Q: What is the target, and where does the binder sit?

A: It is copper resistance protein B from an unclassified Psychrobacter, or possibly one domain of it. The site lies mostly on its strands, including the C-terminal one, and mixes charged and aromatic side chains. The structures and outcomes here all come from computation, with no affinity measured.

Q: The target sequence is: METDARAYLYTDGQLRLDLGAEYEWRLDQHWVVIPEVGLTAFSKDDHDNGITKGFNEMETEVRLTYETFSRQLAPYVGVSYETALGKARGQRRQENESVDSSSLTAGVKFWF

The starting design, an 85-residue minibinder, is: MELDITFKFIPRGRAAADAIRMALALAAAALRGEPPPPYDGEVRRRFRPPPDPVLNGYAEDDDGDLIAAAFVNRRRKRIRVYVLV

Predicted structure:
Amino acid sequence: METDARAYLYTDGQLRLDLGAEYEWRLDQHWVVIPEVGLTAFSKDDHDNGITKGFNEMETEVRLTYETFSRQLAPYVGVSYETALGKARGQRRQENESVDSSSLTAGVKFWF
Amino acid sequence: MELDITFKFIPRGRAAADAIRMALALAAAALRGEPPPPYDGEVRRRFRPPPDPVLNGYAEDDDGDLIAAAFVNRRRKRIRVYVLV
């Protein structure tokens, strides 16, 4: 299982923290299923940009990846789901915004 | 060199063919290293990306509504294109 943490400091003193985790579930030599989850937190409210102090958002994605024979190309498809957390949920409801969202992803990773 | 190109399809509308076509054009422009546009905070607020991705381009439909936007993160070697379909 792979984990990561990233911190961003904005010029106005806002601090953003992104936490993530993913797991590679290898079905065989080519097919890999990769679930992942991410969390976003902020140190200050910024209502003009829809930000509340604390945990704001969780995103999860499950990817199905095909690692090609040469390992130079790995196309994938996936589904993702994101939802507001904590105070951000209430703020989105007050602003008539969706609290959560589902989307499809597609892409490719390659090396050369 | 390593590169990850991601298209994220957000259900919004009816102009899917146009949005997909523009998304592919934006990805191609990013691959060619075309310079980013002047800063557009409104586009970034729509998707709330981390600070390190740079807005590399965006596209609007005939009504002026946003249908796609491409962000480039050079540190993580990623092109992410949001596509409003």
């Amino acid at each position: 299982m792979e984990t990561d943490a990233r911190a961003y400091l904005y010029t106005d003193g806002q601090l953003r923290l992104d936490l993530g985790a993913e797991y590679e579930w290898r079905l065989d030599q080519h097919w890999v299923v990769i679930p992942e989850v991410g969390l976003t937190a902020f140190s200050k409210d910024d209502h003009d940009n829809g930000i509340t102090k604390g945990f704001n958002e969780m995103e999860t994605e499950v990817r199905l990846t095909y690692e090609t024979f040469s390992r130079q190309l790995a196309p994938y498809v996936g589904v993702s789901y994101e939802t507001a957390l904590g105070k951000a949920r209430g703020q989105r409801r007050q602003e008539n915004e969706s609290v959560d969202s589902s989307s499809l992803t597609a892409g490719v990773k390659f090396w050369f | 060199m390593e590169l990850d190109i991601t298209f994220k399809f957000i259900p919004r509308g009816r102009a899917a063919a146009d949005a997909i076509r523009m998304a592919l054009a934006l990805a191609a422009a990013a691959l060619r290293g075309e310079p980013p546009p002047p800063y557009d905070g409104e586009v970034r607020r729509r998707f709330r990306p981390p600070p390190d991705p740079v807005l590399n381009g965006y596209a609007e439909d005939d009504d002026g509504d946003l249908i796609a936007a491409a962000f480039v993160n050079r540190r993580r070697k990623r092109i992410r294109v949001y596509v409003l379909v």

Each step edits the parent sequence, meaning the best design so far. How does the starting design meet the target?

A: Its first strand pairs with the target's last. Binder Met1, Leu3, Ile5, Phe7 and Phe9 form backbone hydrogen bonds with target Phe112, Phe110, Val108, Ala106 and Leu104, respectively. Binder loops lie against other parts of the site.

Q: What does phenylalanine in place of Asp4, in the binder's first strand, do?

A: The predicted effect is negative. Asp4 forms a salt bridge with target Arg63 and a hydrogen bond with target Tyr76. Phenylalanine can make neither and rests against target Lys109 instead, apparently a poor exchange.

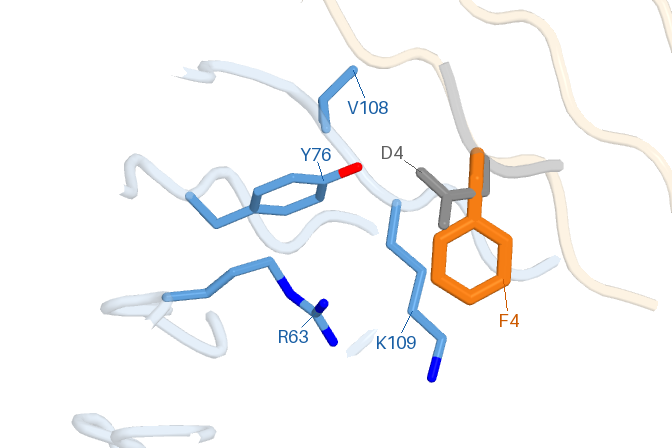
Phenylalanine in place of Asp4 near target Arg63, Tyr76 and Lys109, with the old side chain gray, the new one orange and target residues blue. These views use one predicted model apiece and draw its polar contacts as dashes; the text goes by what most predictions agree on, which may be fewer bonds.

Q: And phenylalanine in place of Asp4 together with glutamate in place of Pro50, in a binder loop?

A: Here the predicted effect is strongly negative. Phe4 makes the same exchange, while binder position 50 only grazes target Arg16 with either side chain. The steeper drop suggests an added cost from the glutamate, which its contacts do not explain.

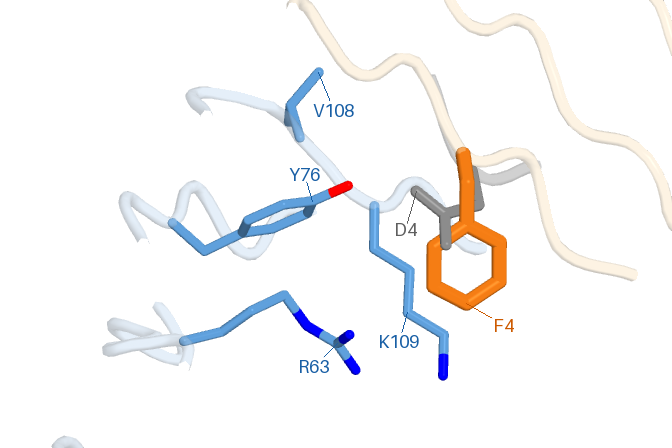
Phenylalanine in place of Asp4, with target Arg63, Tyr76, Val108 and Lys109.

Q: What about glutamate in place of Arg48, in a binder loop?

A: It has a strongly negative predicted effect. Arg48 sits near target Arg92, so reversing its charge might seem attractive, yet the variant cannot be placed on the target with confidence. Nearby like charges are evidently not enough to justify a reversal.

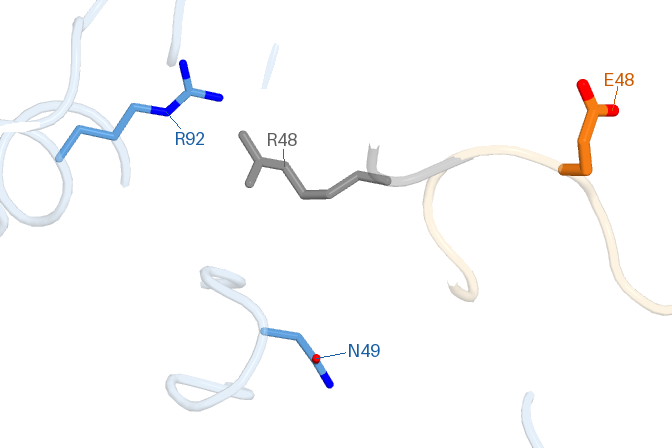
Glutamate in place of Arg48, laid onto the parent sequence's pose, with target Asn49 and Arg92.

Q: The next step puts methionine in place of Leu3 and lysine in place of Phe7, both in the binder's first strand. What follows?

A: The predicted effect is sharply negative. The original residues pair through their backbones with target Phe110 and Ala106, but the variant has no reliable pose. A charge replacing an aromatic ring may unsettle the strand, though the two edits cannot be separated.

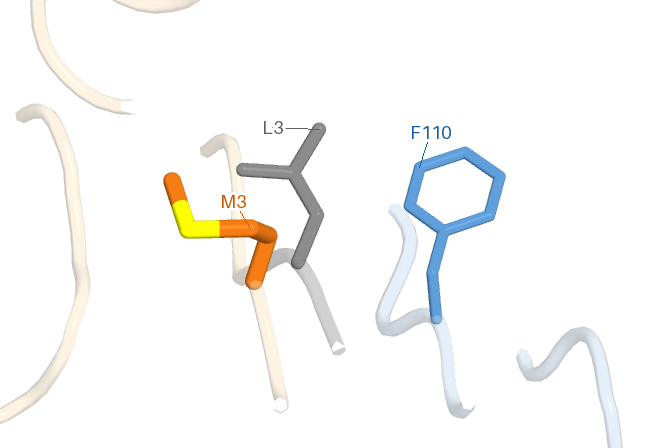
Methionine in place of Leu3, with target Phe110.

Q: How about aspartate in place of Pro50 and lysine in place of Arg75, both in binder loops?

A: The predicted effect is neutral, and the parent sequence stays. Lys75 lacks the arginine's close approach to target Arg6, but Asp50 brings a negative charge near target Asp18, and binder Lys8 loses its salt bridge with target Glu59. These changes may roughly cancel.

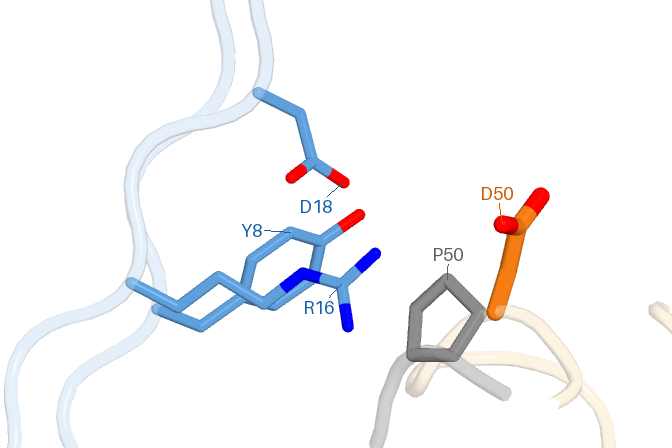
Aspartate in place of Pro50, with target Tyr8, Arg16 and Asp18.

Q: What comes of isoleucine in place of Glu2 and tryptophan in place of Phe7, in the binder's first strand?

A: Together they have a negative predicted effect. Ile2 keeps the contact with target Trp111 and adds Lys109, while Trp7 retains the backbone bond to target Ala106 and leans on Gly107. However, binder Asp4 loses its salt bridge with target Arg63, which may outweigh the extra packing.

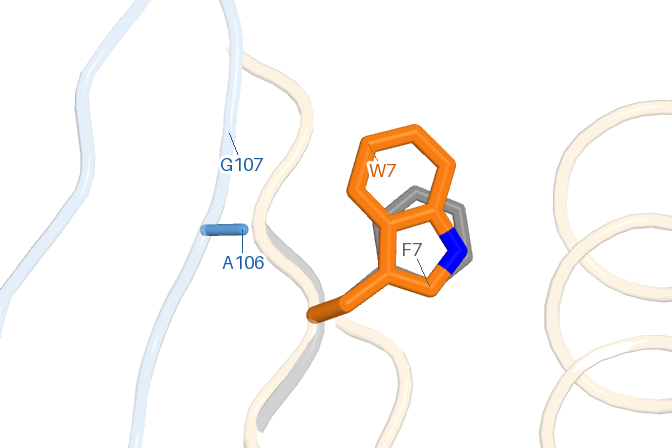
Tryptophan in place of Phe7, with target Ala106 and Gly107.

Q: What about histidine in place of Arg45, in the binder's second helix, and valine in place of Arg78, in its fourth strand?

A: The predicted effect is negative by a wide margin. Arg45 only skims target Asp48 and Asn49, and Arg78 lies near the like-charged target Arg63. With both replaced, no dependable pose emerges. Those contacts do not explain the loss, and neither edit can be singled out.

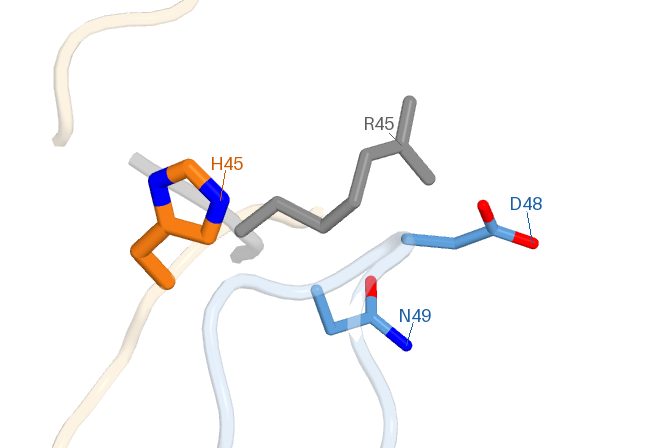
Histidine in place of Arg45, with target Asp48 and Asn49.

Q: And asparagine in place of Asp52, in a binder loop?

A: That edit's predicted effect is negative. Asp52 lies against target Tyr8, which asparagine hardly reaches, although binder Glu2 gains a hydrogen bond to target Trp111. The two side chains are similar in size, so the charge may help position this loop.

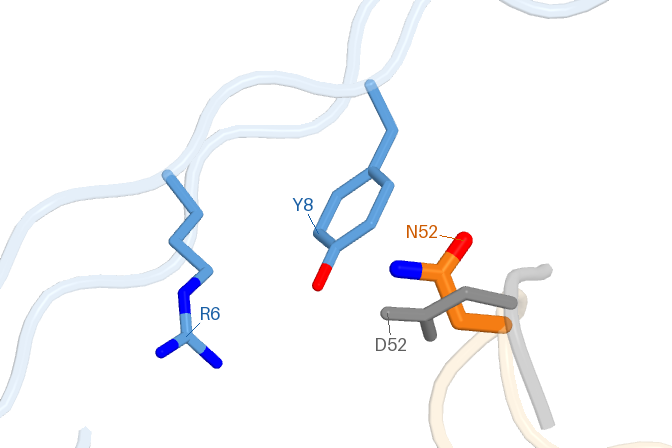
Asparagine in place of Asp52, with target Arg6 and Tyr8.

Q: What does valine in place of Leu3 do in the binder's first strand?

A: The predicted effect comes out negative. Valine preserves the backbone bond to target Phe110 and adds packing against Phe110 and Phe112. It also generally suits strands, so the reason for the drop is unclear.

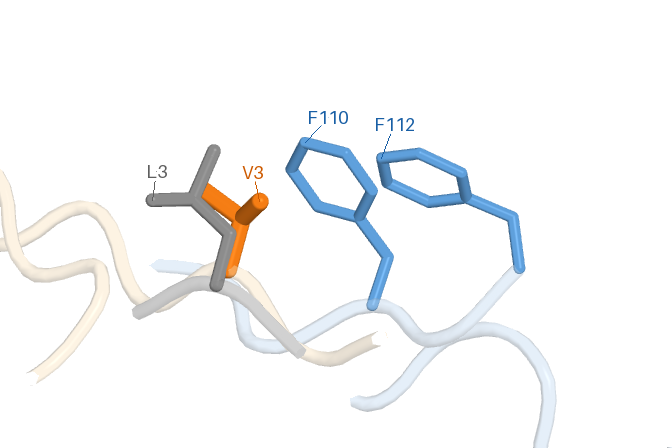
Valine in place of Leu3, with target Phe110 and Phe112.

Q: What about glycine in place of Met1, at the start of that binder strand?

A: The predicted effect is positive, and this variant becomes the parent sequence. Glycine keeps the backbone bond to target Phe112 but gives up methionine's packing on it, and binder Glu2 eases away from target Trp111. Lost contacts do not explain a gain, but the strand's end may settle more easily without a side chain.

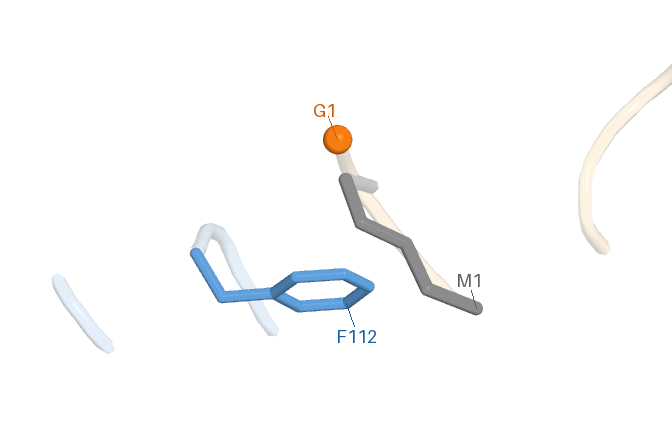
Glycine in place of Met1, with target Phe112.

Q: On that parent sequence, what do methionine in place of Gly1 and threonine in place of Asp4 do?

A: Their predicted effect is negative. Met1 packs against target Phe112 again, and binder Glu2 gains a salt bridge with target Lys109. Short, uncharged Thr4 loses the bonds to target Arg63 and Tyr76, and binder Ile5 loses a backbone hydrogen bond to that tyrosine. Both edits probably contribute, since one undoes the previous gain.

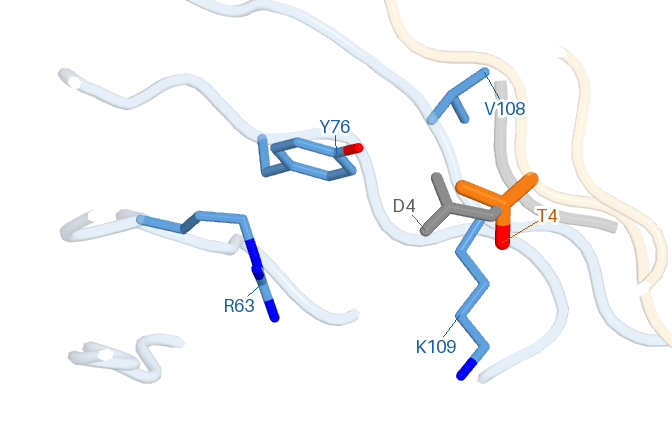
Threonine in place of Asp4, with target Arg63, Tyr76, Val108 and Lys109.

Q: And methionine in place of Glu2 with glutamine in place of Asp4, in the same binder strand?

A: This step has a negative predicted effect. Met2 lies against target Lys109 and Trp111, which Glu2 only brushes. Gln4 keeps the hydrogen bond to target Tyr76 but cannot form the salt bridge with Arg63. That points to the charge mattering, although the methionine could share responsibility.

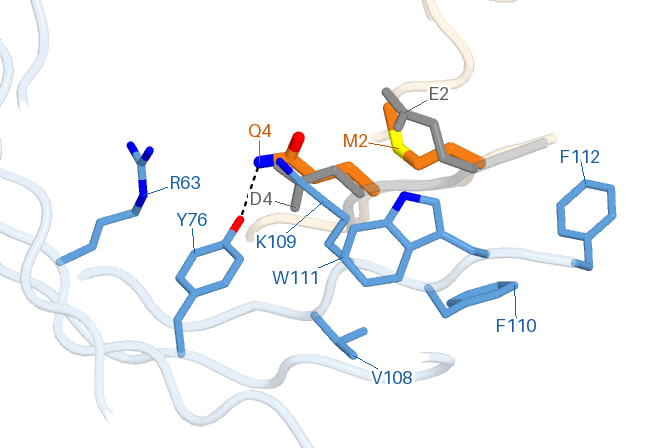
Glutamine in place of Asp4 and methionine in place of Glu2, with target Arg63, Tyr76, Lys109 and Trp111.

Q: What happens with asparagine in place of Thr6, further along that binder strand?

A: The predicted effect is neutral, so the edit is not kept. Both small polar side chains form a hydrogen bond with target Tyr76, which probably explains the tolerance. Binder Ile5, Phe7 and Phe9 gain packing along the target's last strand, while binder Asp4 loses its packing on Tyr76.

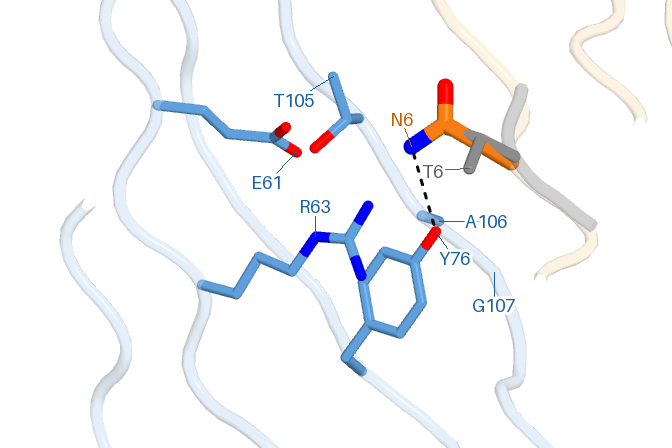
Asparagine in place of Thr6, with target Glu61, Arg63, Tyr76 and Thr105.

Q: How do tyrosine in place of Asp4 and isoleucine in place of Lys8 fare in the binder's first strand?

A: The predicted effect is strongly negative. Tyr4 trades target Arg63 and Tyr76 for a hydrogen bond and packing with Lys109. In this parent sequence, Lys8 forms a salt bridge with target Glu82 and touches Ser103 and Thr105, whereas Ile8 keeps only Thr105. Losing charge pairing at both positions is a plausible cause.

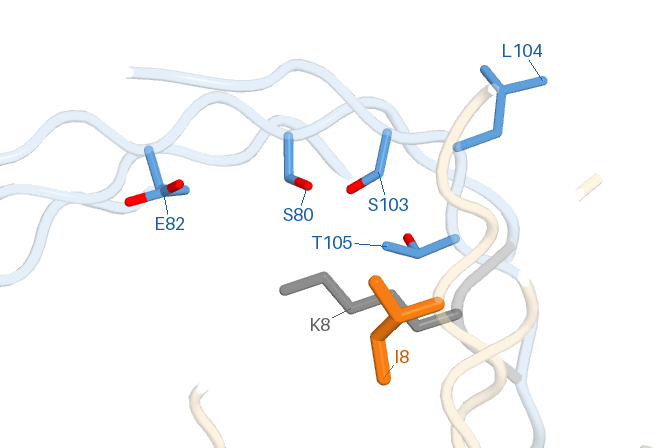
Isoleucine in place of Lys8, with target Glu82, Ser103 and Thr105.

Q: What about tryptophan in place of Asp4 in that strand, with tyrosine in place of Pro50 in the binder loop?

A: The pair has a large negative predicted effect. Trp4 packs against target Arg63, Tyr76 and Lys109 without aspartate's polar bonds. Tyr50 reaches target Tyr10, Gln14, Phe42 and Ile51 and forms hydrogen bonds with Asp12 and Arg16, while binder Pro51 loses contact with that arginine. The added surface apparently cannot make up for what is lost.

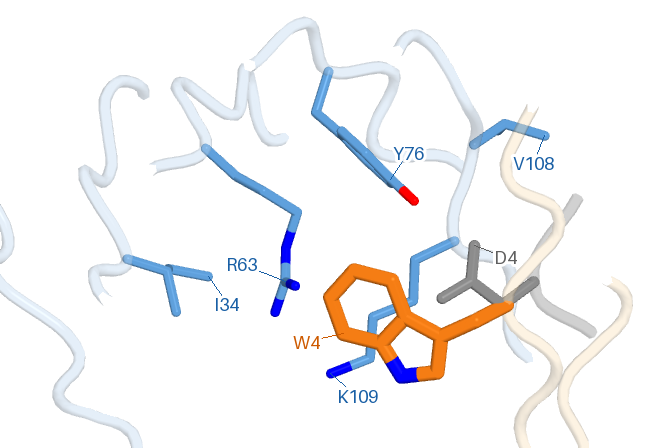
Tryptophan in place of Asp4, with target Arg63, Tyr76 and Lys109.

Q: And tyrosine in place of Gly1 with tryptophan in place of Phe9, at opposite ends of the binder's first strand?

A: The predicted effect is heavily negative. Tyr1 keeps the backbone bond to target Phe112 and packs against it, but Trp9 loses both the backbone bond and the packing that Phe9 has with target Leu104. The pose shifts, binder Lys8 loses target Glu82, and binder Arg48 switches its salt bridge from target Glu97 to Glu82. Bulk at either end may be responsible.

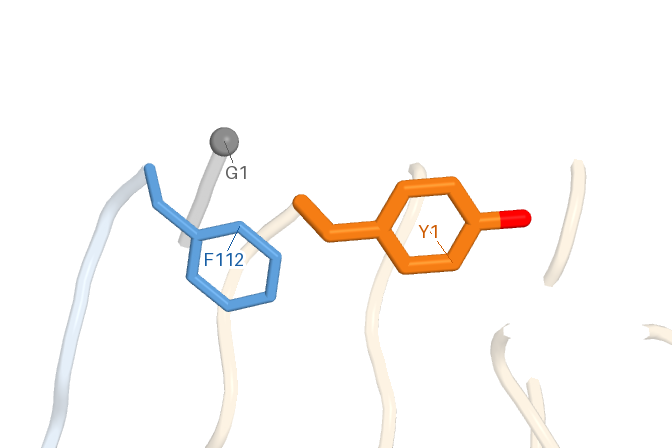
Tyrosine in place of Gly1, with target Phe112.

Q: What about tyrosine in place of Lys8, in the binder's first strand, and glycine in place of Ala23, in its first helix?

A: The predicted effect is strongly positive, and both edits are kept. Binder Tyr8 gives up lysine's salt bridge with target Glu82, but forms a hydrogen bond with Glu61 and packs against Glu61, Ser80 and Thr105. Binder Thr6, Phe9 and Arg48 also gain packing, and binder Arg76 is no longer close to target Arg6.

Binder position 23 has no lasting target contact before or after. The tyrosine, offering both a broad ring and a hydroxyl, is therefore the likelier cause, but it is never tried alone.

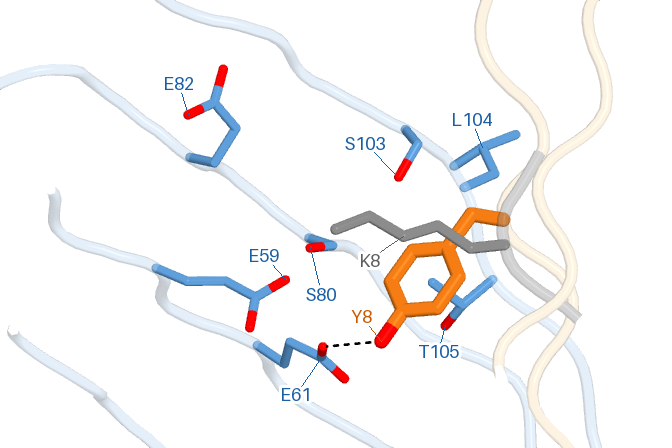
Tyrosine in place of Lys8, with target Glu61, Ser80, Glu82 and Thr105.

Q: Which design is best overall?

A: The one carrying glycine in place of Met1, tyrosine in place of Lys8 and glycine in place of Ala23. It is predicted to be far better than the start, with a confidently modelled interface.

Its sequence is: GELDITFYFIPRGRAAADAIRMGLALAAAALRGEPPPPYDGEVRRRFRPPPDPVLNGYAEDDDGDLIAAAFVNRRRKRIRVYVLV

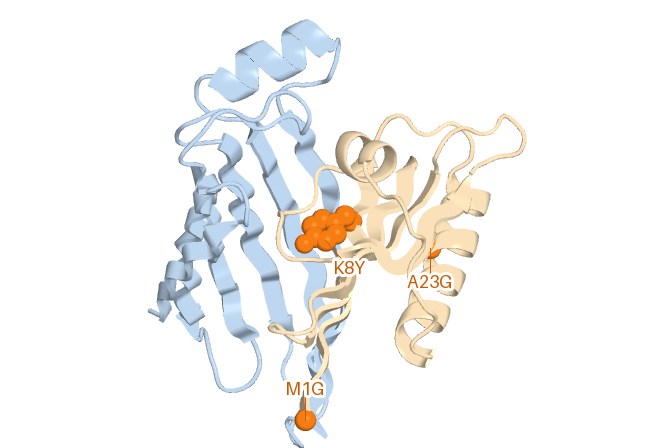
The whole final complex, with the target pale blue, the binder pale orange and the side chains that differ from the start as orange spheres.

Q: What does this target want from a binder?

A: The predictions favor a strand whose positions 1, 3, 5, 7 and 9 pair with the target backbone from Phe112 back to Leu104. Glycine is preferred at position 1, and leucine, isoleucine, phenylalanine and phenylalanine remain at the others.

Between these, they favor aspartate at position 4 for target Arg63 and Tyr76, and threonine or asparagine at 6 for that same tyrosine. At 8, the best design has a tyrosine bonding to target Glu61.

Beyond the strand, they favor keeping binder Arg48 and Asp52. In the final model, Asp52 bonds with target Tyr8 and Arg16, binder Arg78 pairs with target Glu61, and binder Arg80 pairs with target Glu59 and Glu61.

The predictions argue against replacing binder Asp4, enlarging both ends of the strand, reversing the charge of binder Arg48, or adding hydrophobic packing at the expense of polar bonds.